The target is the molybdopterin synthase sulfur carrier subunit from *Orbilia oligospora*, a small protein, and the binder is a nanobody, a single antibody domain that makes contact mainly through three loops, CDR1, CDR2 and CDR3. The site poses a mixed chemical problem. Leu8, Phe10, Leu58, Ile80 and Val83 of the target offer greasy surface, Glu21 and Glu76 offer negative charge, and His14, Thr15, Ser20 and the tail around Ser84 offer hydrogen-bonding groups. A binder has to satisfy all three kinds of surface with one set of loops.

Nothing described here was made or tested in a laboratory: the structures and the effects on binding are all computed predictions.

Target: MASTFTVLYFASAHTYTGKSEDAVPGPMTVSKLFPYLEEKYPGFRKKVLGSCALSVNLDYVDLAEDSEREIQNGDEVGIIPPVSSG

Starting binder: EVQLLESGGGLVQAGDSLRLSCAASGRTSHIFLVGWFRQAPGKEREFVAAILWFNGSTYYADSVKGRFTISRDNAKNTVYLQMNSLKPEDTAIYYCAAIGNGDSDGPSNPDDYNYWGQGTQVTVSS

Co-folded model of the target and the binder:
């Protein structure tokens, strides 16, 4: 039985955390995820998360409209920083 | 693991259009960017276009802007490269590639791409 969901760190999120992914105990609403990650990685909200998009199982999540969406154990959550244009 | 399979290459005349497809399979939640690169004989691989997997933001090399369009079909895990107004200098093997979760310096550096297809030949005759 899954007791965690996976958080995937892309680009600068990987750079900041030093990791490609974390197993996070769930279930958890989207609104609680960023505070959880801030506690684990101090400064993460200001340095990285404030400019990131979020996905849950490939679905784009609008943090303003979907904050009460529950992330289930076994889900995969992407932390998606902006990409500089070339 | 992510697997990429290109299709749609062929022989066309200058001015024609061609659409390449890149079907992604495996653990596609690990994909950050999908890009197209091309390599002509005796040349280095050249960035063509990339698309951000989740929101569809697009990036193009200057040499193809206005002629090529990259897009994604969310339901099919497939990325397309629509190539219009083709020129003989577009002749190359076109590779689909993907950046997974991990470090990235942006869409145009082939060394950041973790997954590569086998390539599909595009030949544009005058």
């Amino acid at each position: 039985m899954a007791s965690t969901f996976t958080v995937l760190y892309f680009a600068s999120a990987h750079t900041y955390t030093g990791k490609s992914e974390d197993a996070v105990p769930g279930p958890m609403t989207v609104s609680k995820l960023f505070p959880y990650l801030e506690e684990k990685y101090p400064g993460f909200r200001k340095k990285v998360l404030g400019s990131c998009a979020l996905s849950v199982n490939l679905d784009y999540v609008d943090l303003a409209e979907d904050s009460e969406r529950e992330i289930q154990n076994g889900d995969e959550v992407g932390i998606i920083p902006p990409v500089s244009s070339g | 693991e992510v697997q990429l399979l290109e299709s749609g290459g062929g022989l066309v005349q200058a001015g024609d259009s061609l659409r390449l497809s890149c079907a992604a399979s495996g653990r596609t939640s690990h994909i950050f960017l999908v890009g197209w690169f091309r390599q002509a004989p005796g040349k280095e691989r050249e960035f063509v276009a990339a698309i951000l997997w989740f929101n569809g933001s697009t990036y193009y090399a200057d040499s193809v802007k206005g002629r090529f369009t990259i897009s994604r079909d969310n339901a099919k895990n497939t990325v397309y490269l629509q190539m219009n107004s083709l020129k003989p200098e577009d002749t190359a093997i076109y590779y689909c590639a993907a950046i997974g979760n991990g470090d990235s310096d942006g869409p145009s550096n082939p060394d950041d791409y973790n997954y590569w297809g086998q390539g599909t030949q595009v030949t544009v005759s005058s």

Residues are numbered sequentially along each chain, not by an antibody scheme. In the starting binder, CDR1 placed Arg27 against Glu76 and Phe32 in the greasy patch, CDR2 added Phe54 and Tyr59, and CDR3 ran past Phe10, Ala11, His14 and Val83. Each design below changed the parent, meaning the best design so far.

## Design 1: Phe32 to Leu, Gly106 to Thr

The starting binder was the parent. Its Phe32, in CDR1, lay against the target's Phe10, Ala11, Ile80 and Val83. Gly106, in CDR3, had no steady contact. Binding call: predicted to improve relative to the parent, so this design became the new parent. Leu32 kept Phe10 and Val83 but gave up Ala11 and Ile80, while Thr106 now rested against Ser84. The smaller Leu may simply have fitted better, but the two replacements came together and neither can take the credit alone.

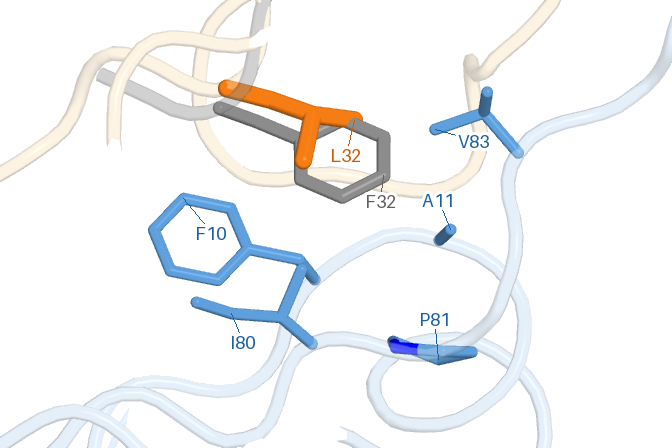
Close-up of Phe32 to Leu, with the old side chain in gray, the new one in orange, and target residues Phe10, Ala11, Ile80, Pro81 and Val83 in blue. Each close-up shows one of several predicted models, with close polar atoms joined by dashes; some don't hold up in repeat predictions, and the text doesn't count them.

## Design 2: Pro107 to Val

Pro107, late in CDR3, made only slight contact with the target's Val83 and Ser84. The modelled effect of Pro107 to Val on target engagement was comparable to the parent, which stayed in place. Val107 did gain contacts, touching Val83, Ser84 and Ser85 and forming a backbone-to-backbone hydrogen bond with Ser84. Meanwhile Asp103 of the binder lost its hydrogen bonds to His14 and Thr15. Gains at one end of the loop were perhaps offset by losses at the other.

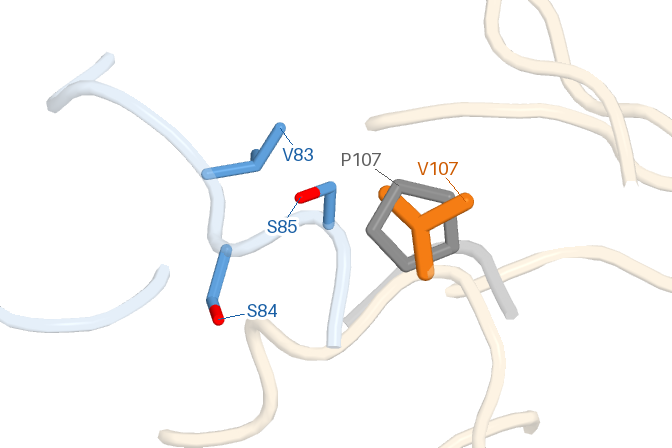
Close-up of Pro107 to Val beside target residues Val83, Ser84 and Ser85.

## Design 3: Leu32 to Trp

Leu32 sat against the target's Phe10 and Val83. Introducing Trp here was predicted to lower the binder's affinity for the target, and the parent was kept. The model could not place Trp32 reliably, so there are no new contacts to read. Trp is much larger than Leu, and a likely reason is that this spot had little room for the extra bulk.

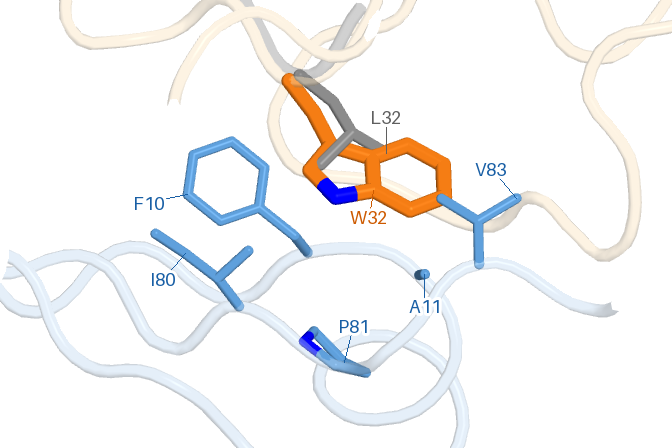
Close-up of Leu32 to Trp, with target residues Phe10, Ala11, Ile80, Pro81 and Val83.

## Design 4: Ser104 to Ile

Ser104, in CDR3, lightly brushed the target's Ala11. Binding call: predicted to weaken relative to the parent, which therefore remained. The position of Ile104 was uncertain in the model. Ile is bulkier than Ser, and crowding near Ala11 is a plausible cause, though no contact confirms it.

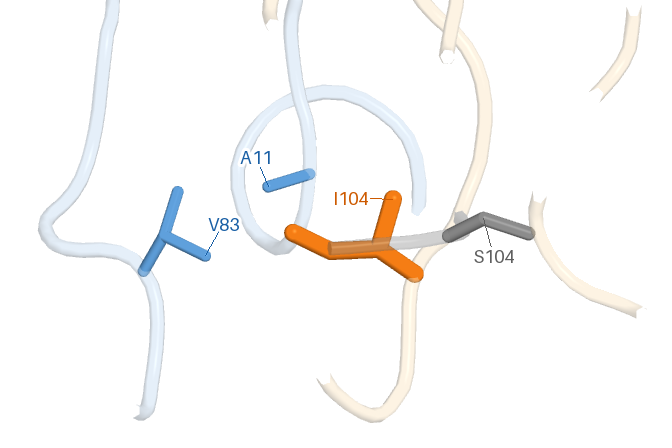
Close-up of Ser104 to Ile near target residues Ala11 and Val83.

## Design 5: His30 to Ile

His30, in CDR1, lay against Leu8 of the target. The predicted effect of His30 to Ile on target engagement was an improvement relative to the parent, and the replacement was carried forward. Ile30 held the same Leu8 contact. Nearby, Ser29 now also rested on Glu76 and Phe54 on Ser55, while Asp103 lost its packing against Thr15. The likely reason is polarity: a purely greasy side chain suits Leu8 better than a polar ring does.

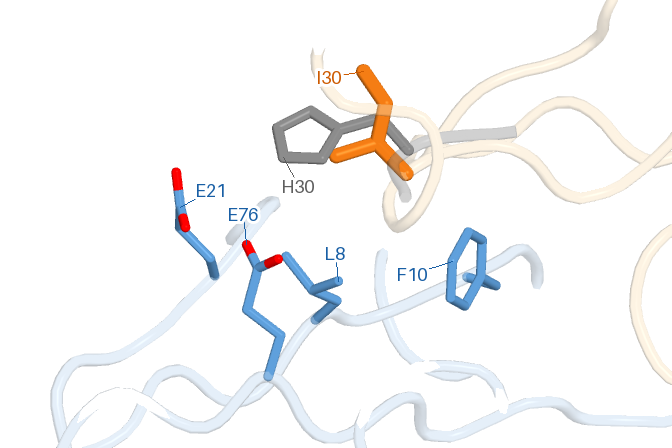
Close-up of His30 to Ile, with target residues Leu8, Phe10, Glu21 and Glu76.

## Design 6: Arg27 to Pro

Arg27, in CDR1, formed salt bridges with two acidic residues of the target, Glu21 and Glu76. Introducing Pro at this position was predicted to lower affinity, and the parent stood. Pro27 had no steady contact with the target. The inference is straightforward: the positive charge that answered two negative ones was gone, and Pro could not replace it.

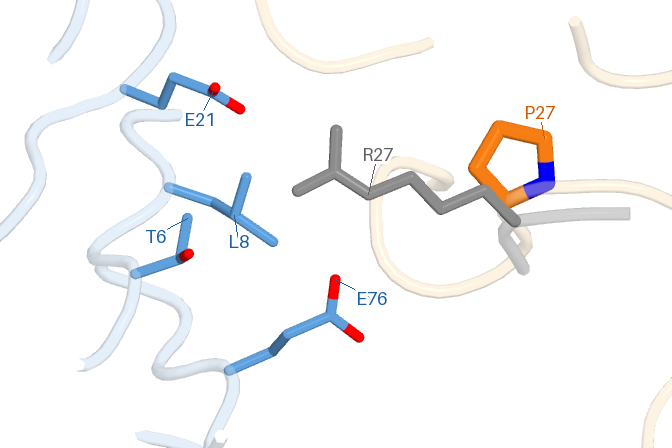
Close-up of Arg27 to Pro, with target residues Thr6, Leu8, Glu21 and Glu76.

## Design 7: Leu32 to Thr, Asp105 to Pro, Pro107 to Ser

Leu32 touched the target's Phe10 and Val83. Asp105, in CDR3, was much busier: it lay against Ala11, Val83 and Ser84, and it hydrogen-bonded to Ser84 through both its backbone and its side chain. Pro107 only grazed Ser84. Binding call: predicted to weaken greatly relative to the parent, which was retained. None of the three new residues could be placed with confidence. Losing Asp105's hydrogen bonds may have contributed, but the design cannot say which replacement did the damage.

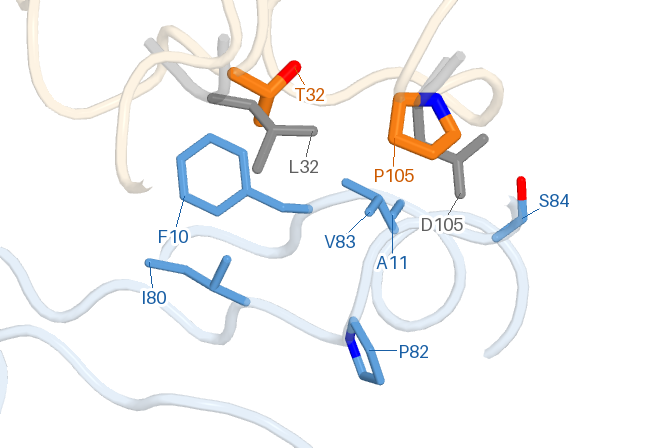
Close-up of Asp105 to Pro and Leu32 to Thr, with target residues Phe10, Ala11, Ile80, Pro82, Val83 and Ser84.

## Design 8: Asn101 to Gly

Asn101, in CDR3, rested on the target's Phe10, and its side chain hydrogen-bonded to the backbone of Ser20. The modelled effect of Asn101 to Gly on target engagement was comparable to the parent, so the parent did not change. Gly101 kept only a faint contact with Phe10. Ile30 also lost Leu8, Phe54 lost Ser55, and Asp103 lost its hydrogen bond to His14. So many losses would suggest weaker binding, and the contacts do not explain why the prediction held steady.

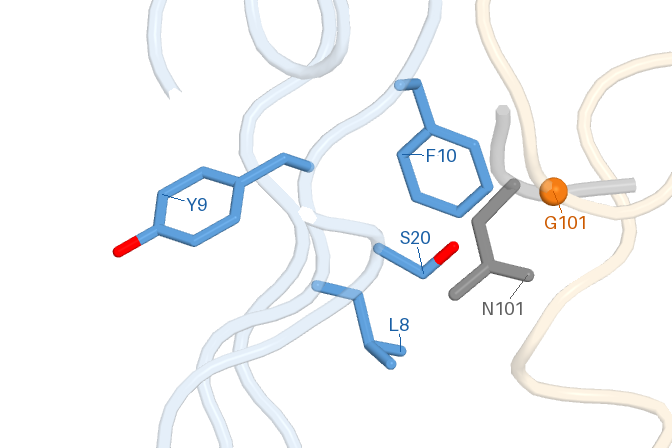
Close-up of Asn101 to Gly, with target residues Leu8, Tyr9, Phe10 and Ser20.

## Design 9: Trp53 to Arg

Trp53, in CDR2, made slight contact with Leu58 of the target. Introducing Arg was predicted to lower the binder's affinity, and the parent was kept. Arg53 actually touched Leu58 more firmly, but Asp103, over in CDR3, lost its side-chain hydrogen bonds to His14 and Thr15. A charged side chain is probably a poor partner for greasy Leu58, whatever its contact area.

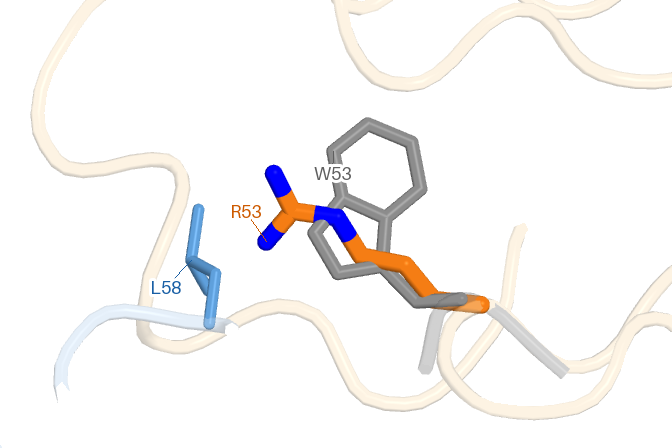
Close-up of Trp53 to Arg beside target residue Leu58.

## Design 10: Asp105 to Thr

Asp105 still lay against the target's Ala11, Val83 and Ser84, with backbone and side-chain hydrogen bonds to Ser84. Binding call: predicted to weaken relative to the parent, which remained. Thr105 kept only Ala11. Leu52 gained contact with Val83, and Tyr59 with Ser85, but the prediction still fell. The lost hydrogen bonds to Ser84 are the likeliest reason.

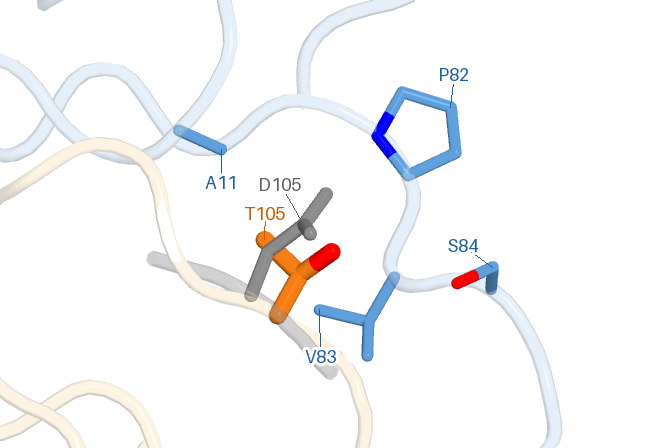
Close-up of Asp105 to Thr, with target residues Ala11, Pro82, Val83 and Ser84.

## Design 11: Asn101 to Leu

Asn101 was revisited, with its contact to the target's Phe10 and its side-chain hydrogen bond to the backbone of Ser20. The predicted effect of Asn101 to Leu on target engagement was an improvement relative to the parent, and Leu101 was carried forward. It touched Leu8, Phe10 and Ser20. Asp103 regained packing against Thr15, while Ser29 lost its packing on Glu76 and Ile30 lost Leu8. Greasy contact with Leu8 and Phe10 probably outweighed the lost hydrogen bond.

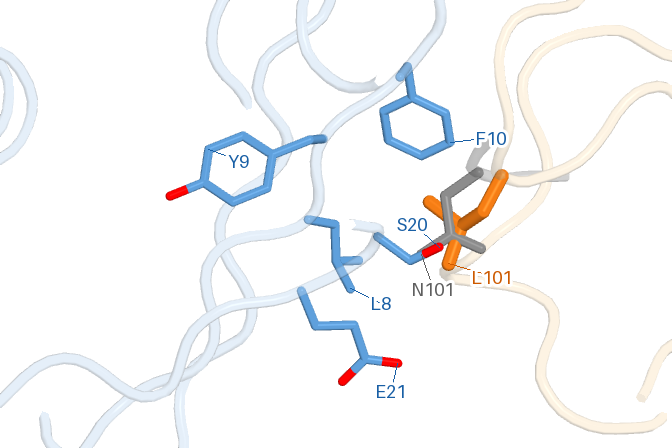
Close-up of Asn101 to Leu, with target residues Leu8, Tyr9, Phe10, Ser20 and Glu21.

## Design 12: Arg27 to Ser, Ile31 to Arg, Gly102 to Leu

Arg27 held its salt bridges to the target's Glu21 and Glu76. Ile31, in CDR1, just reached Phe10. Gly102, in CDR3, shared a backbone-to-backbone hydrogen bond with Ala11. Introducing the three replacements together was predicted to lower affinity greatly, and the parent stood. No new side chain had a trustworthy position. Loss of the charge at position 27 could be part of the cause, but the three effects cannot be separated.

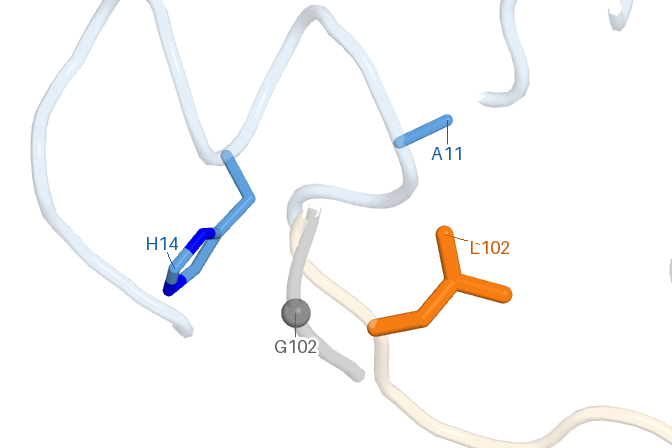
Close-up of Gly102 to Leu, with target residues Ala11 and His14.

## Design 13: Leu101 to His

Leu101 now covered the target's Leu8, Phe10 and Ser20. Binding call: predicted to weaken greatly relative to the parent, which was kept. His101 still touched Phe10 and Ser20, and its side chain hydrogen-bonded to the backbone of Ser20. It lost Leu8, however, and Asp103 lost all its hydrogen bonds to His14 and Thr15. A polar ring was probably a poor substitute for Leu in this greasy spot.

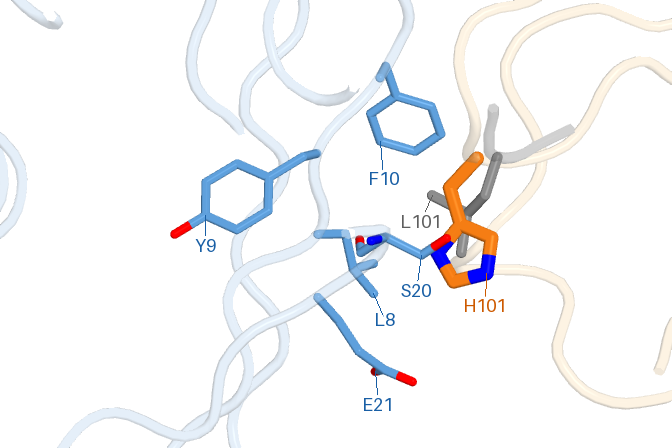
Close-up of Leu101 to His, with target residues Leu8, Tyr9, Phe10, Ser20 and Glu21.

## Design 14: Ser29 to Asn, Gly100 to Met, Leu101 to Tyr

Ser29, in CDR1, hydrogen-bonded to Glu76 of the target. Gly100, in CDR3, came close to Phe10, and Leu101 covered Leu8, Phe10 and Ser20. The modelled effect of the three replacements on target engagement was a large reduction relative to the parent, which stayed. None of the new side chains was placed reliably. Added bulk at neighboring positions 100 and 101 may have crowded the loop, but the blame cannot be divided.

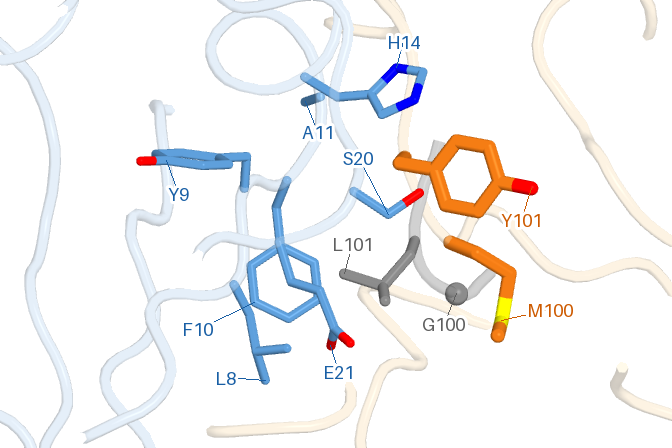
Close-up of Leu101 to Tyr and Gly100 to Met, with target residues Leu8, Tyr9, Phe10, Ala11, His14, Ser20 and Glu21.

## Design 15: Asp105 to Ala

Asp105 touched the target's Ala11, Val83 and Ser84 and hydrogen-bonded to Ser84 through backbone and side chain. Introducing Ala was predicted to lower affinity, and the parent remained. Ala105 kept only faint contact with the same three residues. Leu52 and Pro107 picked up Val83, and Tyr59 exchanged Val83 for Ser85. As with Thr, the likely cost was the hydrogen bonding to Ser84.

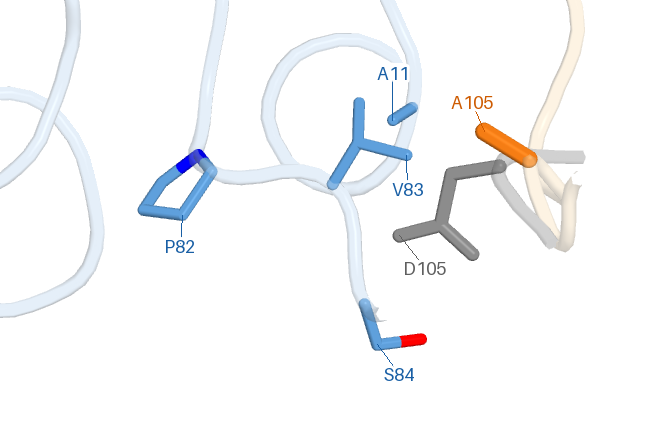
Close-up of Asp105 to Ala, with target residues Ala11, Pro82, Val83 and Ser84.

## Design 16: Ser29 to Thr, Phe54 to Val, Pro107 to Val

Ser29 hydrogen-bonded to the target's Glu76. Phe54, in CDR2, lay against Phe10, Ser55, Leu58 and Ile80. Pro107 made slight contact with Val83 and Ser84. Binding call: predicted to improve relative to the parent, so all three replacements were carried forward. Thr29 kept the hydrogen bond and added contact with Leu58 and Glu76. Val54 touched Ser55, Tyr60 and Ile80, and Val107 touched Val83 and formed a backbone-to-backbone hydrogen bond with Ser84. Asp105 lost its side-chain hydrogen bond to Ser84 and its packing on Ala11 and Val83. Better-fitting greasy contacts may account for the gain, but it belongs to the set.

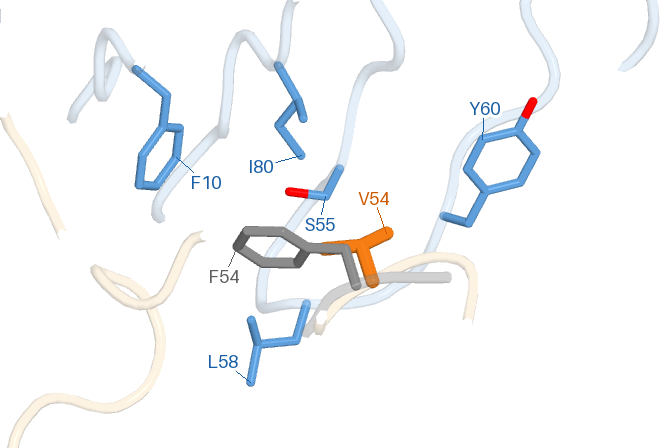
Close-up of Phe54 to Val, with target residues Phe10, Ser55, Leu58, Tyr60 and Ile80.

## Design 17: Leu32 to Ser, Leu101 to Arg, Val107 to Pro

Leu32 touched the target's Phe10 and Val83, Leu101 covered Leu8, Phe10 and Ser20, and Val107 held Val83 and its backbone hydrogen bond to Ser84. The predicted effect of these replacements on target engagement was a large reduction relative to the parent, which was retained. The model settled on no clear position for any of them. Putting polar or charged groups where two Leu side chains had met greasy surface is a likely cause, though the shares are unknown.

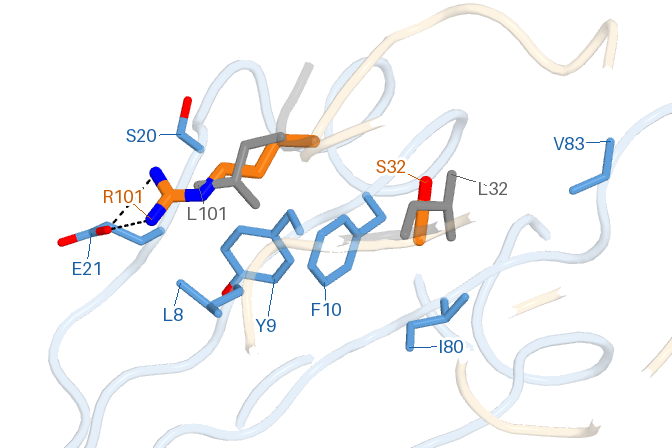
Close-up of Leu101 to Arg and Leu32 to Ser, with target residues Leu8, Tyr9, Phe10, Ser20, Glu21, Ile80 and Val83.

## Design 18: Asn55 to Ala

Asn55, in CDR2, only skimmed Tyr60 of the target. Introducing Ala was predicted to raise the binder's affinity, and this design became the new parent. Ala55 had no steady contact with the target, and no other contact changed. The contacts therefore do not explain the gain; at most, they suggest that Asn55 had contributed little.

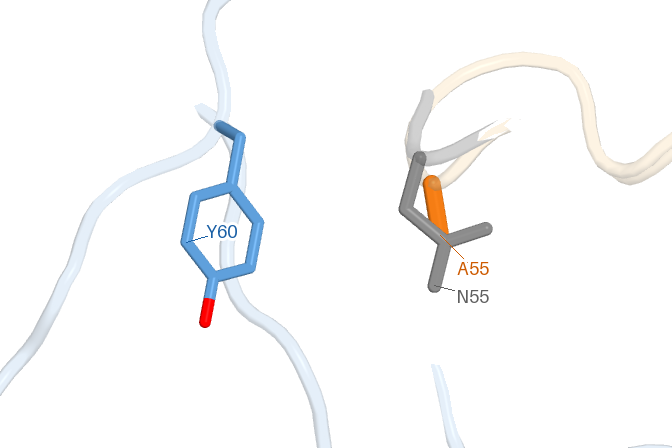
Close-up of Asn55 to Ala beside target residue Tyr60.

## Design 19: Ser104 to Arg, Asp105 to Thr

Ser104 lightly brushed the target's Ala11, and Asp105 now held only its backbone-to-backbone hydrogen bond with Ser84. Binding call: predicted to weaken relative to the parent, which was kept. Arg104 found no steady contact. Thr105 preserved the backbone hydrogen bond and added Ala11 and Val83, while Ile30 regained Leu8. The contacts do not explain the decline, and the pair cannot be separated.

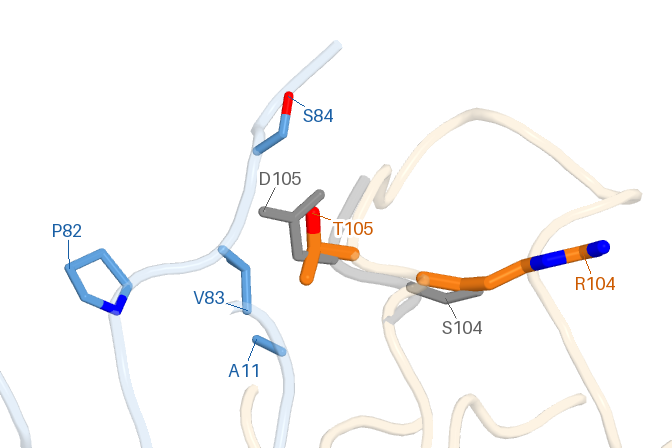
Close-up of Asp105 to Thr and Ser104 to Arg, with target residues Ala11, Pro82, Val83 and Ser84.

## The final binder

The design with Ala55 was the best of the series, and its binding was predicted to be far stronger than that of the starting binder. It carried Thr29, Ile30, Leu32, Val54, Ala55, Leu101, Thr106 and Val107.

Final binder: EVQLLESGGGLVQAGDSLRLSCAASGRTTIILLVGWFRQAPGKEREFVAAILWVAGSTYYADSVKGRFTISRDNAKNTVYLQMNSLKPEDTAIYYCAAIGLGDSDTVSNPDDYNYWGQGTQVTVSS

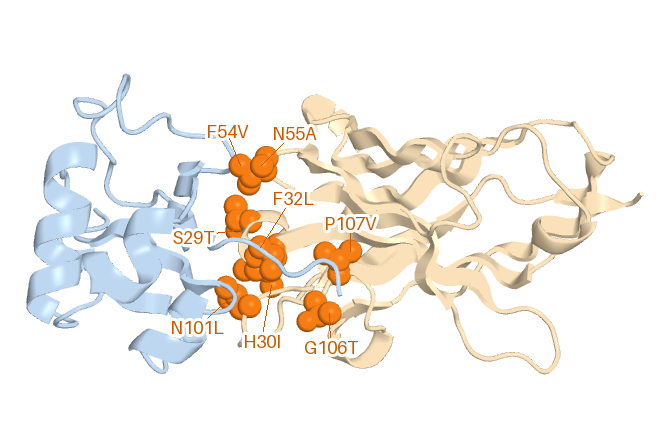
The whole final complex, with the target in pale blue, the binder in pale orange, and the side chains that differ from the start shown as orange spheres.

## What this target wants from a binder

The predictions favored greasy side chains of moderate size over the target's hydrophobic patch. Leu101, against Leu8 and Phe10, had the clearest support: Leu improved on Asn when tested alone, and His in its place was much worse. At position 32, Leu against Phe10 and Val83 was favored over Trp; the polar replacements there fared badly too, but only in company with others. Ile30 was favored over His, although its contact with Leu8 came and went. Val54 and Val107 arrived together with Thr29, and Val107 alone had made no predicted difference on an earlier parent, so their separate worth is open. Trp53 was favored over Arg beside Leu58.

Around that patch, the predictions favored a positive charge at position 27, facing Glu21 and Glu76. They also favored Asp at position 105: Thr and Ala both weakened binding when tested alone. Hydrogen bonding to Ser84 probably explains this in part, but the final binder kept only the backbone bond there, so some doubt remains. Asp103, never replaced, met His14 and Thr15 in the final model, and Gly102 met the backbone of Ala11.

The things to avoid, on these predictions, are the loss of Arg27, bulk at position 104 near Ala11, and polar or charged groups in place of Leu101. Contact counts alone are also a poor guide, since Ala55 was favored without touching the target at all.